User: The target is a bacterial translation elongation factor-like protein: MMETKIGVIDDFFAKINVVAIKLEGDISVGDTIHIKGHTTDITLAVDSMQVEHQSVQSAKKGDSIGIKINERARKDDIVYKVT

The starting nanobody, numbered sequentially rather than by an antibody scheme, is: QVQLVESGGGLVQAGGSLRLSCAASGSTSGIRFIGWYRQAPGKQRELVAAITSVGFITYGDFVKGRFTISRGNAKNTVYLQMNSLSVEDTAVYYCAANVLLSPRTAELYWGQGTQVTVSS

Predicted complex (target, then binder):
Amino acid sequence: MMETKIGVIDDFFAKINVVAIKLEGDISVGDTIHIKGHTTDITLAVDSMQVEHQSVQSAKKGDSIGIKINERARKDDIVYKVT
Amino acid sequence: QVQLVESGGGLVQAGGSLRLSCAASGSTSGIRFIGWYRQAPGKQRELVAAITSVGFITYGDFVKGRFTISRGNAKNTVYLQMNSLSVEDTAVYYCAANVLLSPRTAELYWGQGTQVTVSS
Repeated sequence: MMETKIGVIDDFFAKINVVAIKLEGDISVGDTIHIKGHTTDITLAVDSMQVEHQSVQSAKKGDSIGIKINERARKDDIVYKVT
Repeated sequence: QVQLVESGGGLVQAGGSLRLSCAASGSTSGIRFIGWYRQAPGKQRELVAAITSVGFITYGDFVKGRFTISRGNAKNTVYLQMNSLSVEDTAVYYCAANVLLSPRTAELYWGQGTQVTVSS
């Protein structure tokens, strides 16, 4: 099992369960991601994601994406893609 | 401080539609997200839909594609289009805005609420 850093948590909207990720690598719907930080250890499948109000099937380095998440993440937590 | 004014509630038959509006005014520059919550008698308030300042939209799980949040041409107005309403959707619907008070603190501000009543 291999993990590649693909981004960083930019913000977490706890009241609506949304995480914003600034991408440093590519991601697609269906990928598994691992979010890790001091208090964070979350693994989830990307069921959907958004760029600028629109659902997308993939996103690339430089994009900012939003994903629904049911657990707390914190700004600057690292996002890995699990392969 | 932000003021939120809802409109568009009322009585509708099951299967029908309503469109709610929320106008935000005052100090709106710190809004992190704006959207809708609802509260039925004897229940806790629950998220219906929200739009974030970075453009992400989310819905409560019970919505299941029936409702759509959008914003007006001016960013300070949001709408909730509610289709396929059932009696289970009867509630007071509140506009809510999450507003930064400091770099680490945000508060949730509420409108007065608008009653939606779905009859069978």

All structures and binding effects here are computed estimates, with no experimental test behind them.

What does V54->L/I57->T do?

Model: In the binder's CDR2, V54 has no steady contact, while I57 rests on target H53 and hydrogen-bonds through its backbone to target Q50. The modelled interaction gets much stronger, and this variant becomes the parent sequence. T57 adds a second hydrogen bond to Q50, and L54 grazes target D10, A20 and E52. Binder F56 also reaches target E52, and binder L108 meets target K15. A hydroxyl probably suits the glutamine, though neither swap is isolated.

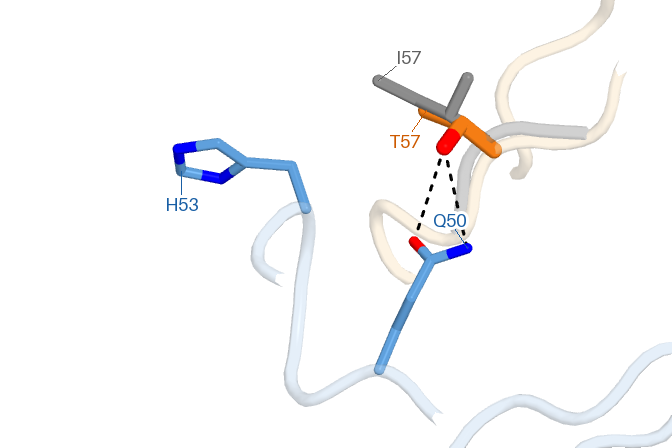
I57->T beside target Q50 and H53, with the old side chain gray, the new one orange and target residues blue. Dashes in these pictures mark polar contacts in a single prediction; some don't hold up in repeat predictions, and the text doesn't count them.

User: What about F33->I/G55->D/T57->S?

Model: F33 in CDR1 lies against target K15 and I16, G55 shares a backbone hydrogen bond with target H53, and T57 bonds to target Q50. The result is a predicted loss. I33 adds target F13 and D55 engages target E52 and H53, but S57 keeps only the backbone bond. Packing elsewhere against target I16, V18 and E52 thins, which may outweigh the additions.

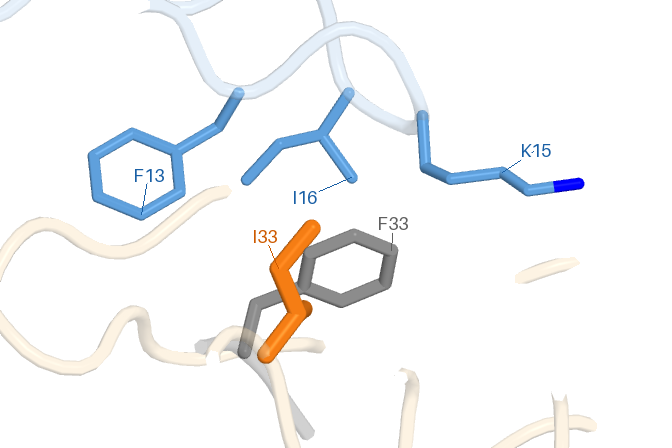
F33->I beside target F13, K15 and I16.

User: And T52->N/L54->K?

Model: T52 in CDR2 sits against target F13, while L54 only brushes the surface. This pair is expected to reduce affinity sharply. No reliable bound arrangement emerges, so contacts cannot explain why.

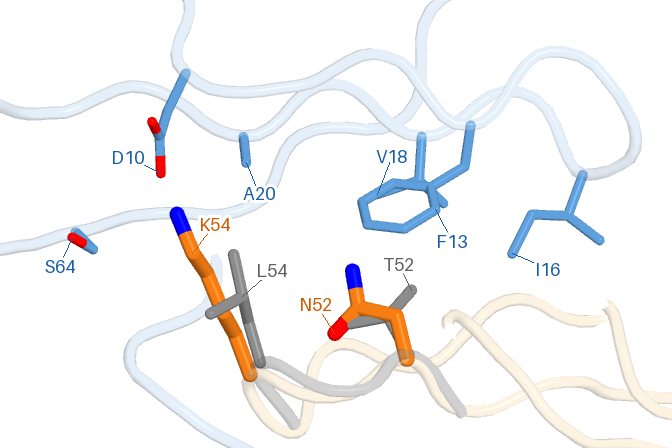
T52->N/L54->K overlaid on the parent's pose, with target D10, F13, I16, V18, A20 and S64.

User: How does G55->Y/Y59->G fare?

Model: G55 bonds to the backbone of target H53, and Y59, also in CDR2, skims target K68. The modelled interaction gets weaker. Y55 keeps the bond and adds target E52, while G59 still skims K68, leaving the loss unexplained.

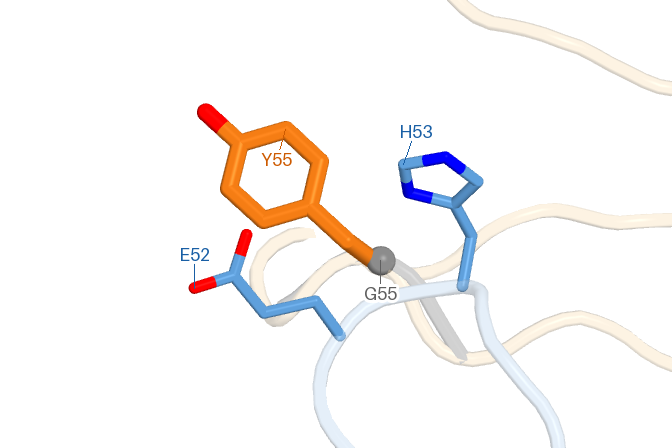
G55->Y beside target E52 and H53.

User: What happens with R32->N/F33->Y/F56->G?

Model: R32 in CDR1 forms a salt bridge with target D11, bonds to the F12 backbone and leans on F13. F33 covers target K15 and I16, and F56 nestles among target V18, A20, Q50, E52, S64, I65 and G66. The predicted loss is large, with no dependable pose. Removing both the charge and the F56 ring plausibly costs two anchors.

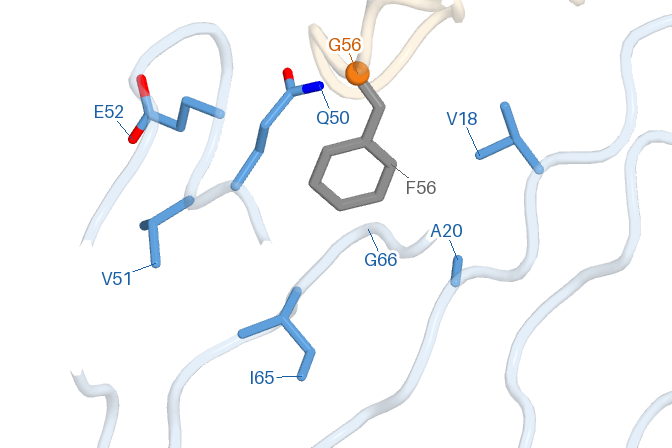
F56->G overlaid on the parent's pose, with target V18, A20, Q50, E52, I65 and G66.

User: And A50->M alone?

Model: A50 in CDR2 touches target I16. The modelled interaction gets much weaker, and the binder's placement becomes uncertain. Binder F33, L47 and T58 also surround I16, so a longer side chain may disturb their fit.

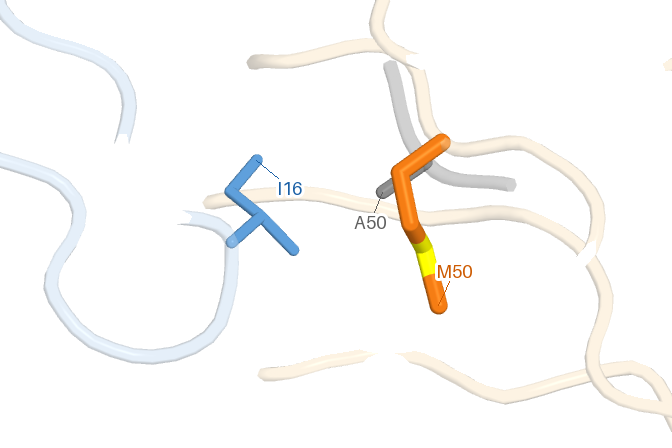
A50->M beside target I16.

User: What does F56->Y do?

Model: F56 fills the target patch around V18, A20 and G66. Adding a hydroxyl is expected to reduce affinity. Y56 hydrogen-bonds to the backbone of target S64 and I65 but loses its packing against Q50 and E52. The new bonds apparently fail to repay the altered fit.

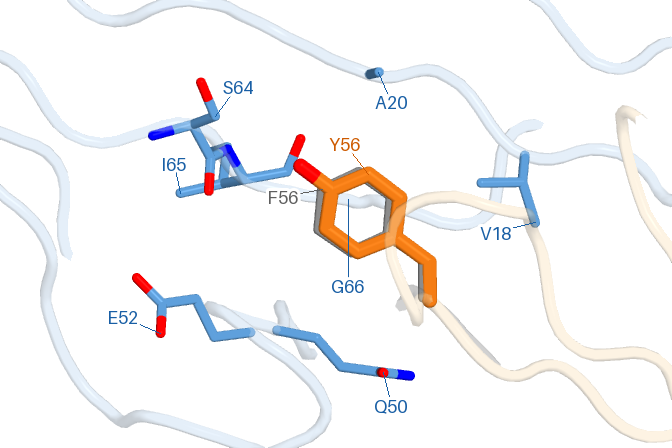
F56->Y among target V18, A20, Q50, E52, S64, I65 and G66.

User: How about R32->F?

Model: R32 engages target D11, F12 and F13. A large predicted loss follows, without a trustworthy pose. Phenylalanine offers neither a positive charge nor a side-chain hydrogen bond, which this acidic spot probably needs.

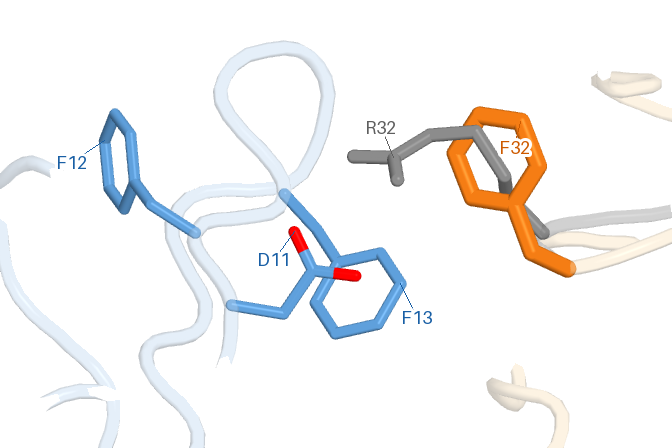
R32->F overlaid on the parent's pose, with target D11, F12 and F13.

User: And F56->Y/T58->E/L108->W?

Model: F56 occupies its broad patch, T58 in CDR2 touches target I16 and V18, and L108 in CDR3 meets target K15. The modelled interaction gets far weaker, and the complex is too uncertain to read. Y56 is already unfavorable alone, and a charge beside hydrophobic I16 and V18 may add to the cost.

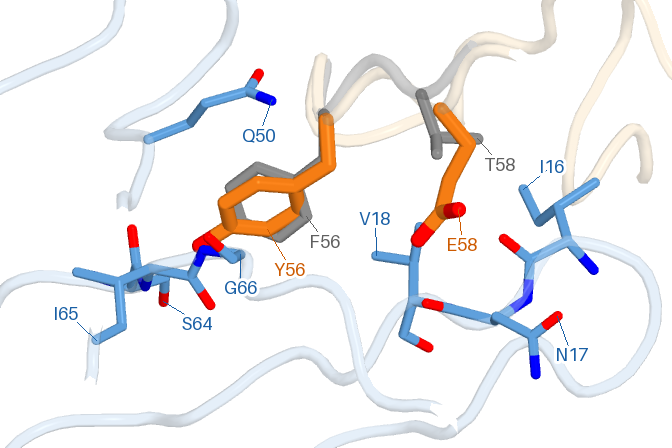
F56->Y/T58->E overlaid on the parent's pose, with target I16, V18, Q50, S64, I65 and G66.

User: What comes of T52->V/L54->K/F56->W?

Model: T52 contacts target F13, L54 grazes target D10, and F56 spans the target patch that includes V18. Affinity is expected to drop steeply. V52 keeps F13, K54 forms a salt bridge with D10, and W56 gains a backbone bond to target E52 but loses V18. The larger ring may fit poorly, although the contacts do not single out a cause.

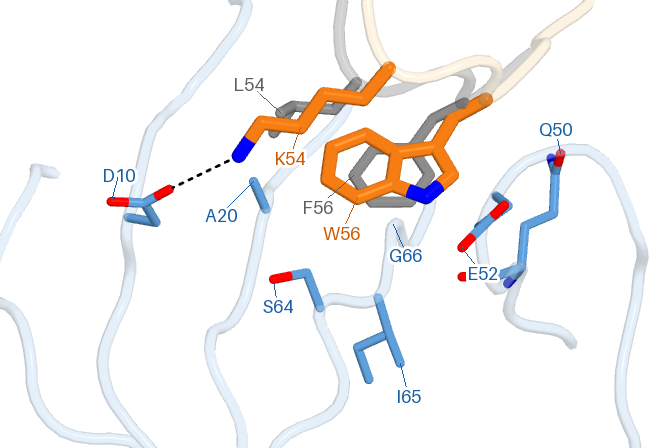
L54->K/F56->W with target D10, A20, Q50, E52, S64, I65 and G66.

User: What about I34->V/L108->N?

Model: I34 in CDR1 has no stable target contact, and L108 lies against target K15. This variant brings a predicted loss. V34 stays out of contact, and N108 hardly reaches K15. Leucine probably suits the lysine's hydrocarbon stem better, though an indirect effect of V34 is possible.

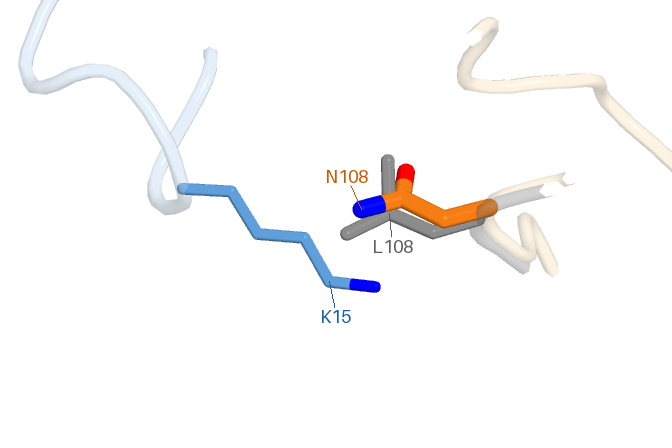
L108->N beside target K15.

User: And F33->L/A50->M/L54->H?

Model: F33 and A50 both touch target I16, F33 also meets target K15, and L54 makes only glancing contacts. The modelled interaction gets much weaker. H54 hydrogen-bonds to target D10, L33 adds target F13, and M50 retains I16. However, binder L47, F56 and T58 lose target I16, E52 and V18, respectively. Methionine may shift the interface, consistent with its effect alone.

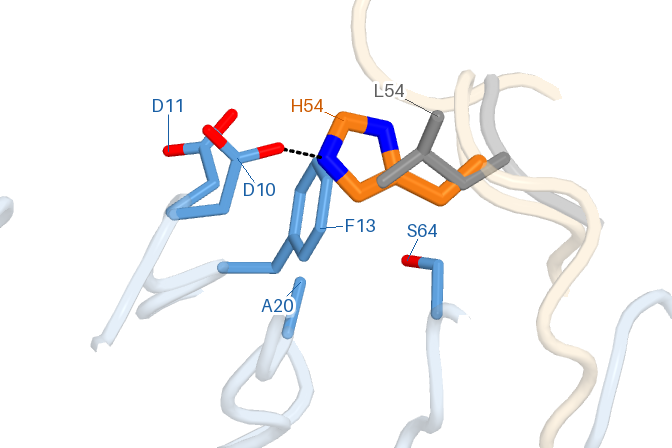
L54->H with target D10, D11, F13, A20 and S64.

User: What does G55->D do by itself?

Model: G55 has just its backbone bond to target H53. The swap is expected to enhance affinity and is carried into the parent sequence. D55 keeps that bond and settles against target E52. The added packing may outweigh the nearness of two negative charges. The earlier loss with D55 therefore probably involves its companion swaps.

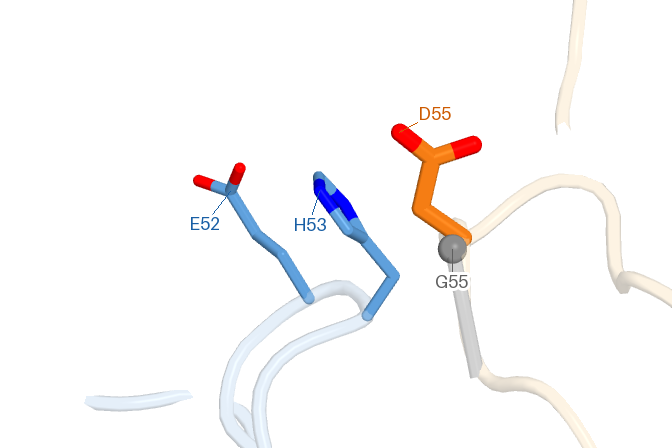
G55->D beside target E52 and H53.

User: How does R32->F/F33->I compare?

Model: R32 holds target D11, F12 and F13, and F33 covers target K15 and I16. There is a large predicted loss and no credible pose. As with F32 alone, the missing salt bridge is a likely cause.

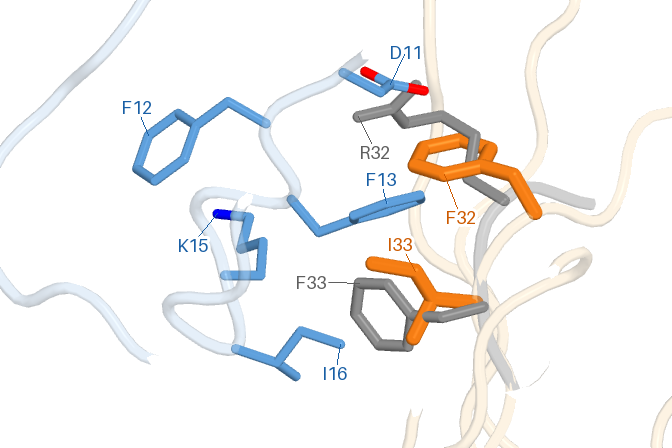
R32->F/F33->I overlaid on the parent's pose, with target D11, F12, F13, K15 and I16.

User: And R32->K/I34->V/L100->R?

Model: R32 pairs with target D11, while neither I34 nor CDR3's L100 steadily touches the target. A predicted gain makes this the parent sequence. K32 preserves the arginine's contacts, and R100 adds another salt bridge to D11. Binder T58 gains a hydrogen bond to target K68, while T57 loses its side-chain bond to target Q50. The extra charge pairing is a plausible reason, but no swap is isolated.

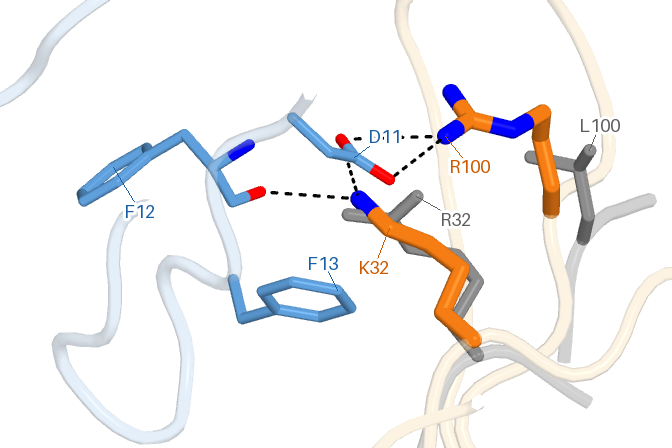
R32->K/L100->R beside target D11, F12 and F13.

User: What about D55->G/L108->I?

Model: D55 touches target E52 and bonds to H53, and L108 rests on target K15. The modelled interaction gets weaker. I108 keeps K15 and binder T57 regains its bond to target Q50, but G55 gives up E52. That fits the earlier preference for aspartate, though I108 may contribute.

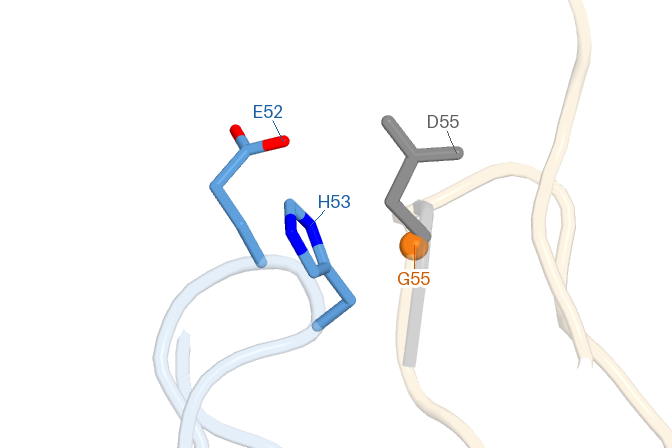
D55->G beside target E52 and H53.

User: Which design is best overall?

Model: The one carrying R32->K/I34->V/V54->L/G55->D/I57->T/L100->R, which has a confidently modelled interface and a large predicted gain over the start: QVQLVESGGGLVQAGGSLRLSCAASGSTSGIKFVGWYRQAPGKQRELVAAITSLDFTTYGDFVKGRFTISRGNAKNTVYLQMNSLSVEDTAVYYCAANVRLSPRTAELYWGQGTQVTVSS

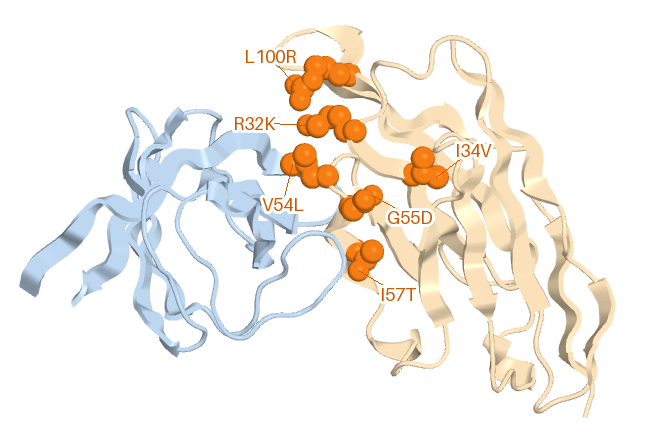
The final complex, with the target pale blue, the binder pale orange and side chains that differ from the start as orange spheres.

User: What does this target want from a binder?

Model: The predictions favor positive charge at target D11, from lysine or arginine at binder position 32, probably helped by R100. They favor phenylalanine at 56 against the target patch around V18, A20 and G66. Target I16 suits a small A50 surrounded by binder F33, L47 and T58, while binder T52 and L108 cover target F13 and K15. Binder D55 and T57 supply backbone hydrogen bonds to target H53 and Q50.

The predictions argue against removing the charge at 32, putting methionine at 50, or replacing F56, even with tyrosine. New hydrogen bonds and salt bridges tend not to pay when existing packing is lost along the way.